Designing a minibinder against 3-isopropylmalate dehydrogenase

The target was 3-isopropylmalate dehydrogenase from Staphylococcus epidermidis.

Target sequence: MSYKIVALPGDGIGPEILSGTLELLKLISEKYHFEYHLESHHFGGVSIDYYGTPLTNETLQSCKNADAILLGAIGGPKWTDPNNRPEHGLLKLRKSLNLFANIRPTFVTKGASHLSPLKQDIVEGTDLVIVRELTSGIYFGEPSYVKKTEALDSLKYSSQEIERIVRIAFNLANRRRKKLTSVDKENVLSSSKLWRQIVNDVKKDYPEVEVNHMLVDACSMHLITQPTQFDVIVTENLFGDILSDEASVIPGSLGLSPSASFGQTGTRLYEPIHGSAPDIANEDKANPFGMVLSLALCLRESLNQNDAANELESIVYSFIQSNKTTADLGGQYRTSEIFKLLKEKYL

Starting binder sequence: MSRREKMKELYELLKELFKQNPKFNADKFEFKDNAAALILIGHFVQAAKDLDRLPPDEELYQRFKELFFELLEDFGDERALEYFRRRS

A model of the two together, with the target as the first chain:
């Protein structure tokens, strides 16, 4: 059996972090005895430059036929046309693949707690996952417009859209520590009232999962004051965008934060949550760990390689503990040097 | 007025903002001269504001905000700038 993997290097630091990560994947595949077929496509800004669109039909079809997609990063100040931005390609890709769930783990092990802006006794042992609804809500509701003296954005969720994301979160909690925190603004929003109702209904199918409902403002504060209380957090698109960005700096850098996006079935998308960092592109300075940890998610979730994923994650955290890191984490290593050392672990 | 000196001043303002609040204080934070620390401090102050837990000293809050946004610009985090300006 051979997997199909699509590589989308993208823009800025994306190509350099993905290139090294794909070299790791090759070594890992040899050690763990699995085969894959790699297809690489321009995507985002570079695709606009070559083809006039951030996402070509050829790239989209290749993604639809893949087992997994590895994305570096997209965007930059070069692409200023408000109707043709790199980000539009990513939105279209997510929608076309029906990637309604975004998964962002936040993990602070004992060996890496010194990097956190939070005191060690608060943050050590944090092991949470934010499940964000990704394809609906206020970012996609109609009508949506801006005028000279008035603007409107519509927040709409159907019960089916809520149920499918909530079931993903319950399934995940059931495989983890069986705690689900559902985050809403129920005291104000009609959509949150429905959200809470659906969570309570779905709970009946997961009797072992403990459910807690939390207002978004309280969740934002608790992520700082007691992040260790959380196992799985589920929330709507906007709240998840905000909370996952907050949570992703708890470990000490956005460069440590992977993500996965998926739907009911089909192709899954793996990418670091940091941006393209065009100001440091091609300077051998980018922190590769977000991309490498995204590969670990891919190994586990799309390639059925739990042992390979666990080993890769363990190696990354051992590098952090021994300060084999780039400058954003306080180390003195260049991107290429970190990849060399990572590859040596598999030779 | 180095970035590190500005960060130290921000931490002192943060402590002063919550000086009289025994449940909401700055003791959660370890000093770091980096963007992750600045962003988490911003979320902490914003969450306290949203929960009506900020002290009534408007002048102190405005001094904190001015320095906070100056530091955000110094770190160049455009996404964080957009987020926090929308809510301020």
């Amino acid at each position: 059996m051979s997997y199909k993997i699509v590589a989308l290097p993208g823009d800025g630091i994306g190509p350099e972090i993905l290139s090294g990560t794909l070299e790791l994947l090759k070594l890992i595949s040899e050690k763990y005895h699995f085969e894959y077929h790699l297809e690489s496509h321009h995507f985002g800004g570079v695709s606009i430059d070559y083809y006039g669109t951030p996402l070509t039909n050829e790239t989209l079809q290749s993604c639809k036929n893949a087992d997994a997609i590895l994305l570096g990063a997209i965007g930059g100040p070069k692409w200023t046309d408000p109707n043709n931005r790199p980000e539009h390609g990513l939105l279209k890709l997510r929608k076309s693949l029906n990637l309604f769930a975004n998964i962002r783990p936040t993990f602070v092990t004992k060996g890496a707690s010194h990097l956190s802006p939070l005191k060690q006794d608060i943050v050590e042992g944090t092991d949470l996952v934010i499940v964000r609804e990704l394809t609906s809500g206020i970012y996609f509701g109609e009508p949506s417009y801006v005028k000279k003296t008035e603007a409107l954005d519509s927040l709409k969720y159907s019960s089916q859209e809520i149920e499918r994301i909530v079931r993903i979160a319950f399934n995940l909690a059931n495989r983890r520590r069986k705690k689900l925190t559902s985050v809403d603004k129920e005291n104000v929003l009609s959509s949150s009232k429905l959200w809470r109702q659906i969570v309570n209904d779905v709970k009946k199918d997961y009797p072992e999962v403990e459910v807690n409902h939390m207002l978004v403002d309280a969740c934002s504060m608790h992520l700082i004051t007691q992040p260790t209380q959380f196992d799985v957090i589920v929330t709507e698109n906007l709240f998840g965008d905000i909370l996952s960005d907050e949570a992703s700096v708890i470990p000490g850098s956005l460069g440590l934060s992977p993500s996965a996006s998926f739907g009911q079935t089909g192709t899954r998308l793996y990418e670091p949550i940091h941006g393209s960092a065009p100001d440091i592109a091609n300077e051998d300075k980018a922190n590769p760990f977000g991309m490498v940890l995204s590969l670990a998610l891919c190994l586990r979730e799309s390639l059925n390689q739990n042992d390979a994923a666990n080993e890769l994650e363990s190696i990354v955290y051992s590098f952090i503990q021994s300060n084999k890191t780039t400058a954003d984490l306080g180390g003195q290593y260049r991107t290429s040097e970190i990849f060399k050392l990572l590859k040596e672990k598999y030779l | 007025m180095s970035r590190r000196e500005k960060m130290k001043e921000l931490y002192e303002l943060l402590k002063e903002l919550f000086k009289q609040n025994p449940k909401f204080n700055a003791d959660k934070f370890e000093f770091k001269d980096n963007a992750a620390a600045l962003i988490l401090i911003g979320h902490f102050v914003q969450a306290a504001k949203d929960l009506d837990r900020l002290p009534p000293d408007e002048e102190l809050y405005q001094r904190f905000k001015e320095l906070f946004f100056e530091l955000l610009e110094d770190f160049g985090d455009e996404r964080a700038l957009e987020y926090f300006r929308r809510r301020s």

Nothing here was measured; every structure and outcome is a computed prediction.

Trial 1. Binder Phe24 to Tyr was assessed, and the predicted verdict was neutral. Either ring lay against target Met221 from this loop position, and binder Lys32 picked up a contact with target Pro117. The added hydroxyl apparently mattered little while an aromatic face still met the methionine.

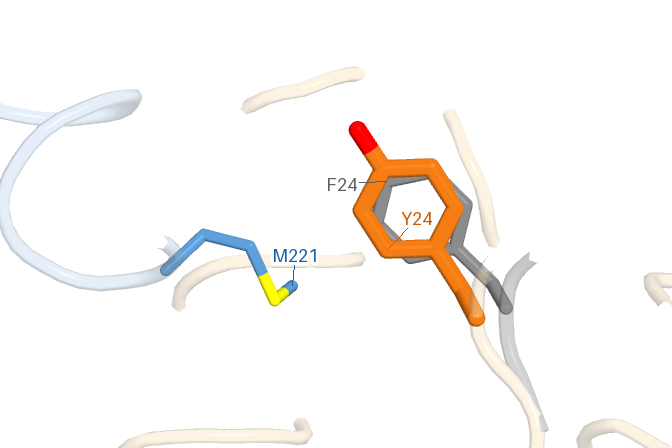
Phe24 to Tyr beside target Met221, with the old side chain gray, the new one orange and the target blue. These views use one predicted model apiece and draw its polar contacts as dashes; the text counts only contacts that most of the models share.

Trial 2. Following binder Phe29 to Trp, Ala37 to Val and Leu40 to Asp, the complex showed severely impaired predicted binding. Loop residue Phe29 had touched target Leu118 and Ile224. From helix 2, Ala37 had met target Pro117, and Leu40 had nestled among Pro117, Leu118, Ile224, Val249 and Ile250. The variant could not be placed reliably. Burying a charge in that hydrophobic patch was a likely cause, though the two enlarged side chains may have contributed.

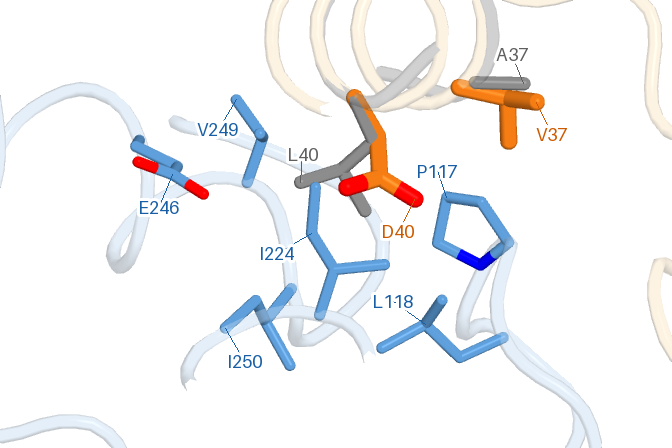
Leu40 to Asp and Ala37 to Val, overlaid on the earlier pose, near target Pro117, Leu118, Ile224, Val249 and Ile250.

Trial 3. For the binder carrying Phe24 to Met, Phe29 to Glu and Ala37 to Trp, modelled association was strongly disfavored relative to the running best. The original residues had all made nonpolar contacts, and no trustworthy arrangement emerged for their replacements. Glutamate probably suited target Leu118 and Ile224 poorly, and tryptophan may have crowded Pro117, but the effects could not be separated.

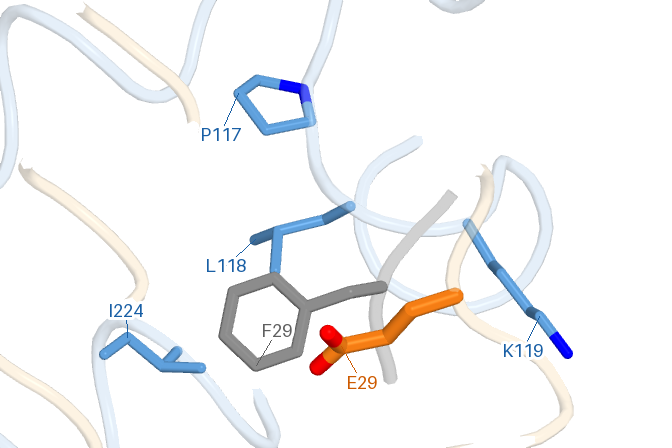
Phe29 to Glu, overlaid on the earlier pose, near target Pro117, Leu118, Lys119 and Ile224.

Trial 4. As far as predicted binding went, binder Lys28 to Val was beneficial. Both loop residues formed a backbone-to-backbone hydrogen bond with target Lys119 and touched Ile122 and Thr225. Binder Lys32 gained its contact with target Pro117, but that had brought no benefit in trial 1. Compact, nonpolar valine perhaps fitted this surface better than flexible, charged lysine. The variant became the running best.

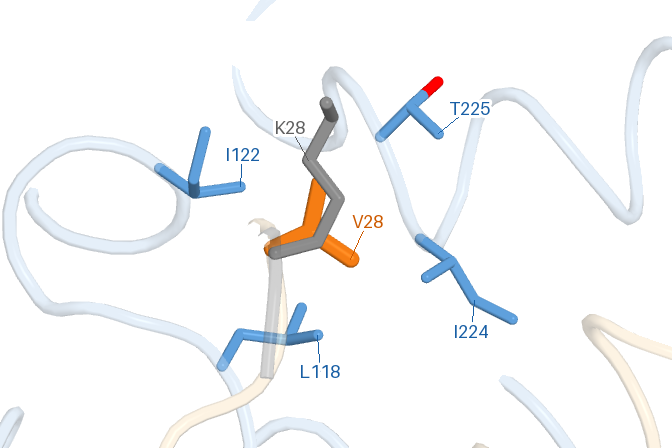
Lys28 to Val with target Leu118, Ile122, Ile224 and Thr225.

Trial 5. Per the model, binder Leu51 to Arg probably did not alter affinity. This helix 2 position kept its contact with target Asp217 and added Ala218, but formed no salt bridge. Meanwhile binder Ala47 lost target Ser220, and binder Asp50 parted from the like-charged target Asp217. Gains and losses may have cancelled, and leucine stayed.

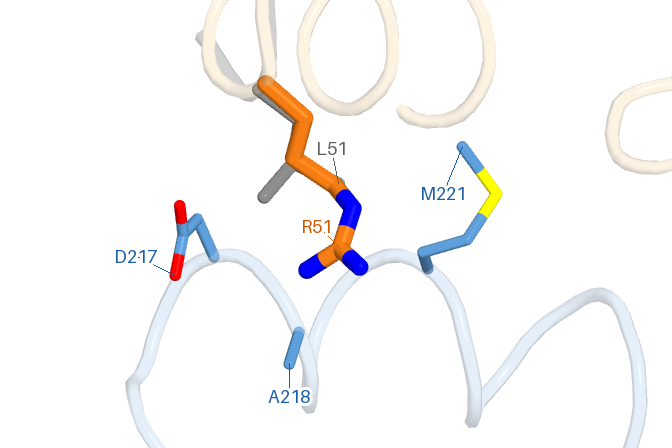
Leu51 to Arg with target Asp217, Ala218 and Met221.

Trial 6. Binder Asp50 to Tyr received a computed verdict of neutral. Tyrosine preserved the contact from helix 2 to target Asp217 while removing a close pairing of negative charges. Binder Phe44 also reached target Thr225, and binder Leu51 reached target Ala218. These seemingly helpful changes did not explain the flat result, and the mutation was not kept.

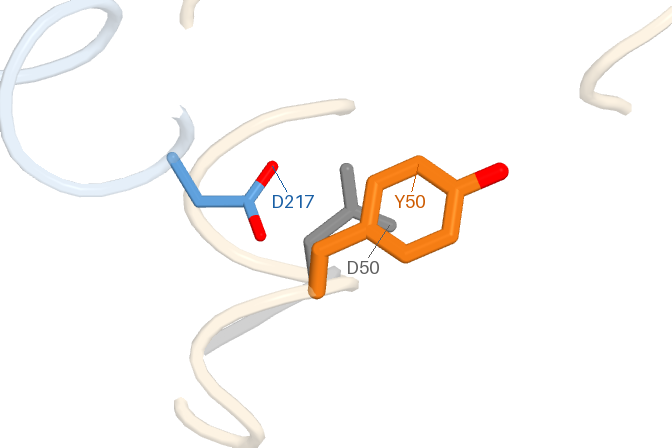
Asp50 to Tyr beside target Asp217.

Trial 7. Following binder Ile39 to Thr, the modelled complex showed essentially unchanged binding. Both side chains leaned on target Val249 from helix 2. Threonine shares isoleucine's branching and retains a methyl group, which may have sufficed for this contact. The running best kept isoleucine.

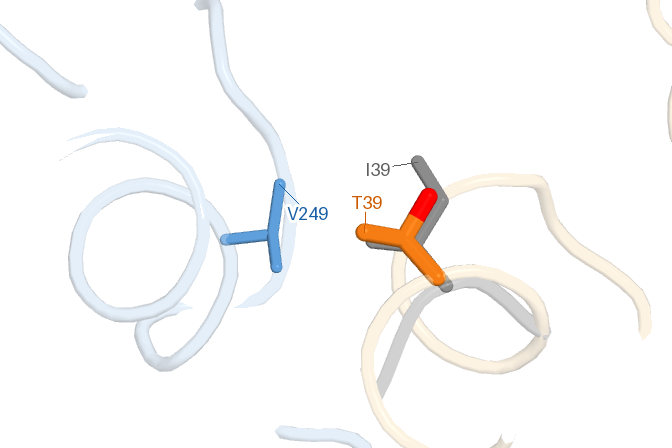
Ile39 to Thr beside target Val249.

Trial 8. For the binder carrying Val28 to Ala, predicted association was disfavored relative to the running best. The backbone hydrogen bond to target Lys119 survived, but alanine no longer reached Ile122 or Thr225. This suggested that side-chain packing added something beyond the backbone bond, and valine remained.

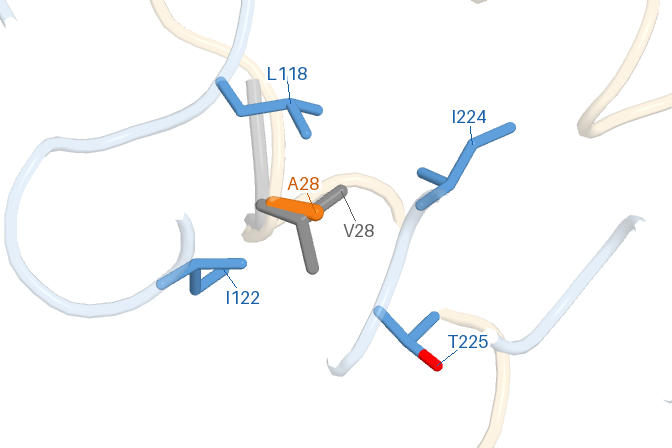
Val28 to Ala with target Leu118, Ile122, Ile224 and Thr225.

Trial 9. In terms of computed binding, binder Ala47 to Ser was neutral. Alanine, on helix 2, had rested against target Ser220 and Met221; serine still touched Met221 and hydrogen-bonded to Ser220. A hydroxyl gives up bonds to water when it enters an interface, which may have offset the new bond. Alanine was retained.

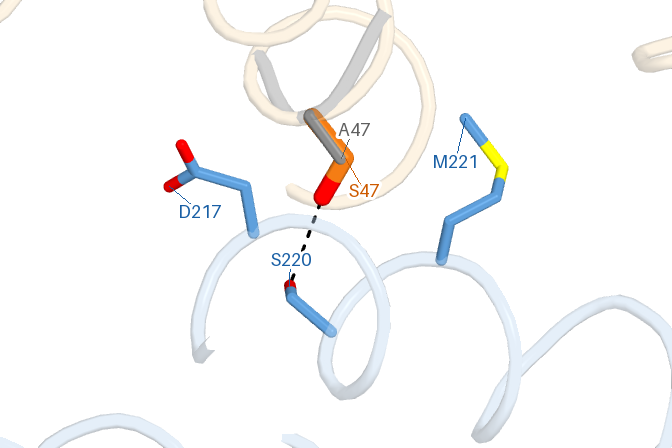
Ala47 to Ser with target Asp217, Ser220 and Met221.

Trial 10. Per the model, binder Phe24 to Tyr, Tyr83 to Ile and Arg87 to Leu together probably boosted affinity. Position 24 stayed against target Met221. On helix 4, Tyr83 had packed against target Ile242, whereas Ile83 only grazed Asp245, and position 87 had no lasting target contact in either form. Since Phe24 to Tyr alone had been neutral, the gain may have come from helix 4 or from the combination, but the contacts did not explain it. All three mutations joined the running best.

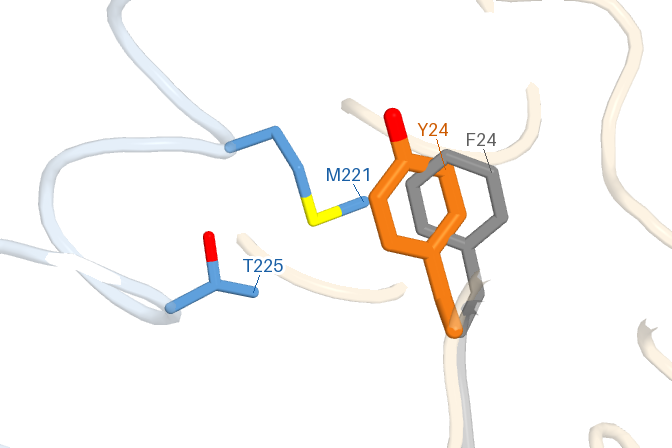
Phe24 to Tyr with target Met221 and Thr225.

Trial 11. Binder Tyr24 to Trp, Glu30 to Tyr and Arg79 to Tyr were assessed together, and the predicted verdict was a large loss. Trp24 still met target Met221, while Tyr30 kept the loop's backbone hydrogen bond to target Pro117 and added contact with Lys119. Binder Leu40 also gained target Ile224. On helix 4, however, Arg79's salt bridges to target Asp241 and Asp245 gave way to a hydrogen bond and packing with Asp245 alone. Losing the charge that complemented this acidic pair was a plausible cause, though it was not isolated.

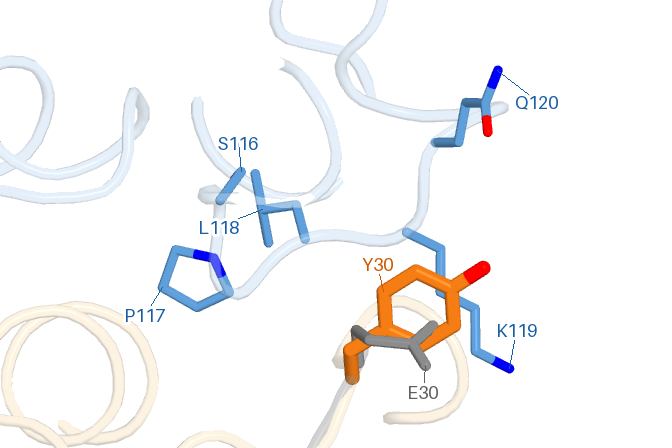
Glu30 to Tyr with target Ser116, Pro117, Leu118, Lys119 and Gln120.

Trial 12. Following binder Asp52 to Gly, predicted binding was about the same. Neither residue engaged the target steadily from this loop, which probably explained the tolerance. Binder Lys32 gained a contact with target Ser116 without evident benefit, and the running best stood.

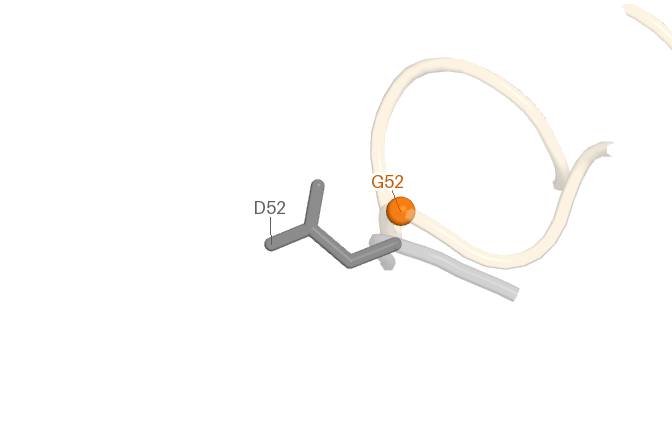
Asp52 to Gly, with no target residue near enough to be drawn.

Trial 13. For the binder carrying Phe29 to His, Glu30 to Arg and Ala47 to Ser, computed association was heavily disfavored relative to the running best. The binder moved: His29 met target Val46 instead of Leu118 and Ile224, Arg30 lost the backbone bond to target Pro117, and Ser47 bonded to the backbone of target Ser40. Binder Asp27, Ala36 and Ala37 also let go of target Lys119, Gly252 and Pro117, respectively. Ala47 to Ser had been tolerated alone, so suspicion fell on the two loop mutations.

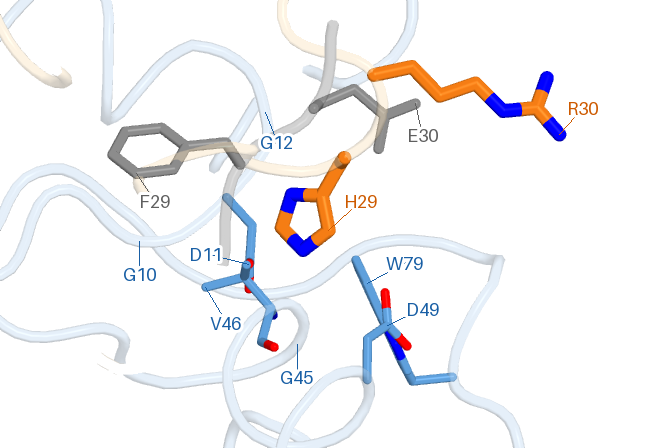
Glu30 to Arg and Phe29 to His, with the old binder overlaid on the variant's pose, near target Asp11, Val46, Asp49 and Trp79.

Trial 14. As far as modelled binding went, binder Leu51 to Phe was detrimental. In the running best, leucine touched target Asp217, Ala218 and Met221; phenylalanine missed Met221. Arginine had also lacked that contact without penalty, albeit in an earlier design, so the rigid ring's shape may have been the real difficulty.

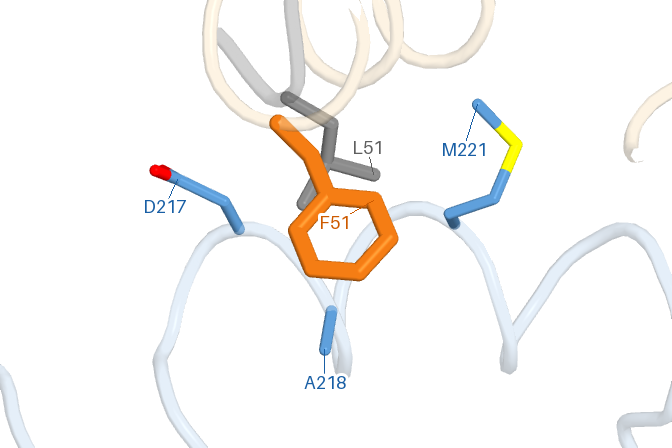
Leu51 to Phe with target Asp217, Ala218 and Met221.

Trial 15. Per the model, binder Val28 to Trp probably lowered affinity sharply. Tryptophan kept the backbone bond to target Lys119 and the contact with Ile122, and reached Thr225, which valine by then no longer touched. Elsewhere, binder Ala36 lost target Val249, and binder Arg79 lost its salt bridge to target Asp241. The bulky ring may have disturbed how the rest of the binder sat.

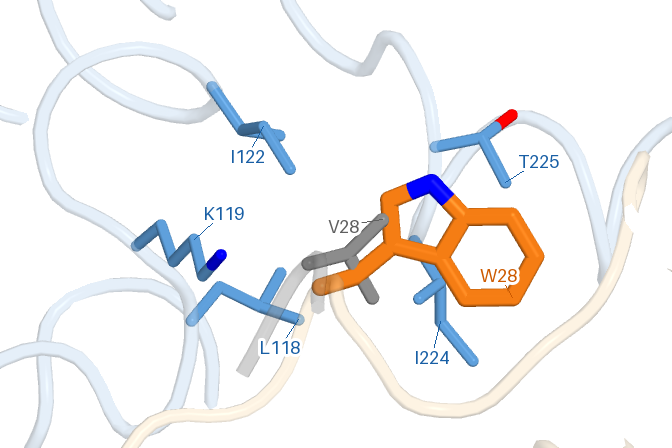
Val28 to Trp with target Leu118, Lys119, Ile122, Ile224 and Thr225.

Trial 16. Binder Ala48 to Glu was assessed, and the predicted verdict was a loss. Both residues merely brushed target Met221 from helix 2, but binder Tyr24 lost its packing on that methionine. A longer, charged side chain perhaps unsettled the nonpolar cluster next to it.

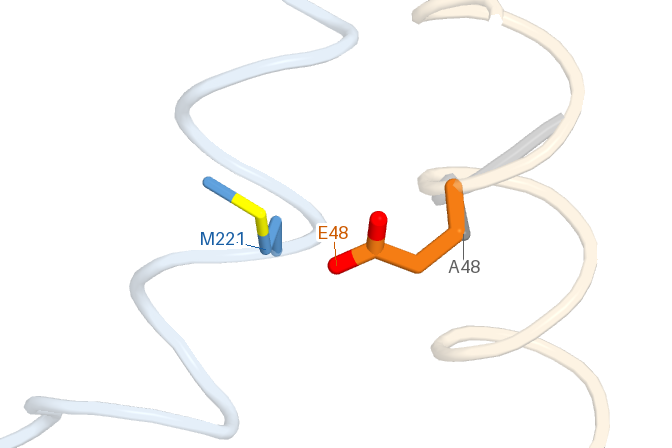
Ala48 to Glu beside target Met221.

Trial 17. Following binder Phe29 to Leu, Glu30 to Lys and Ala36 to Thr, the complex showed greatly impaired predicted binding. Phe29 had covered target Leu118 and Ile224, Glu30 had bonded to the target Pro117 backbone, and Ala36, on helix 2, had sat against target Val249 and Gly252. No dependable placement was found for the variant. The missing ring, the reversed charge or crowding near Gly252 could each have contributed.

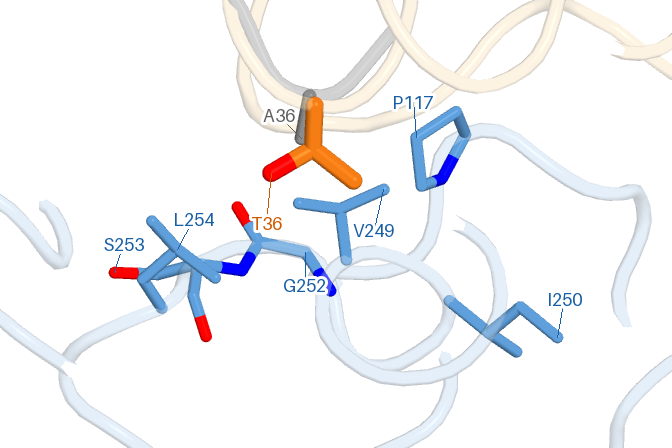
Ala36 to Thr, overlaid on the earlier pose, near target Pro117, Val249, Ile250 and Gly252.

The overall best design came from trial 10 and carried Phe24 to Tyr, Lys28 to Val, Tyr83 to Ile and Arg87 to Leu. Its interface was modelled with confidence, and it was predicted to bind far better than the starting design.

Final binder sequence: MSRREKMKELYELLKELFKQNPKYNADVFEFKDNAAALILIGHFVQAAKDLDRLPPDEELYQRFKELFFELLEDFGDERALEIFRRLS

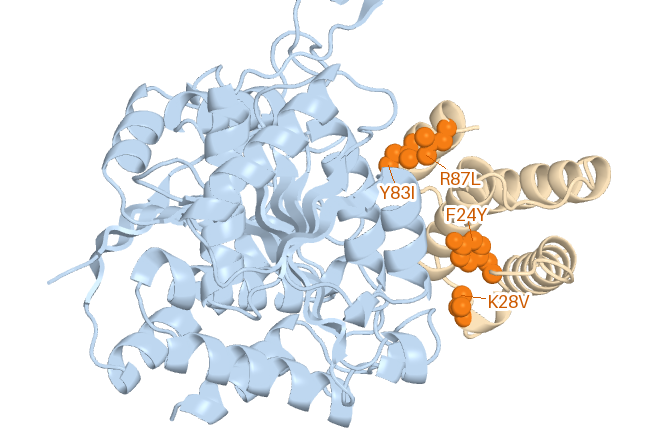
The final complex, with the target pale blue, the binder pale orange and the side chains that differ from the start as orange spheres.

The predictions favored a binder loop that paired its backbone with target Pro117 and Lys119 through positions 30 and 28. The clearest preference was for a medium-sized nonpolar residue at 28, where valine beat lysine, alanine and tryptophan. Phenylalanine or tyrosine served at binder position 24, against target Met221. Binder Phe29, over target Leu118 and Ile224, appeared worth preserving: every variant that replaced it fared far worse, although each carried other mutations.

On the binder's helices, the favored designs kept hydrophobic Leu40 and Phe44 against the target's nonpolar surface, small residues at 36, 37, 47 and 48, and positive Arg79 opposite target Asp241 and Asp245. Support for positions 36, 37, 40 and 79 came from contacts and combined mutations, and for 44 from contacts alone. Binder Ile83 and Leu87 were favored as part of a set with Tyr24. The predictions argued against a very small or bulky residue at 28, glutamate at 48 and phenylalanine at 51 and, less directly, against charges in the hydrophobic patch or the removal of Arg79's charge.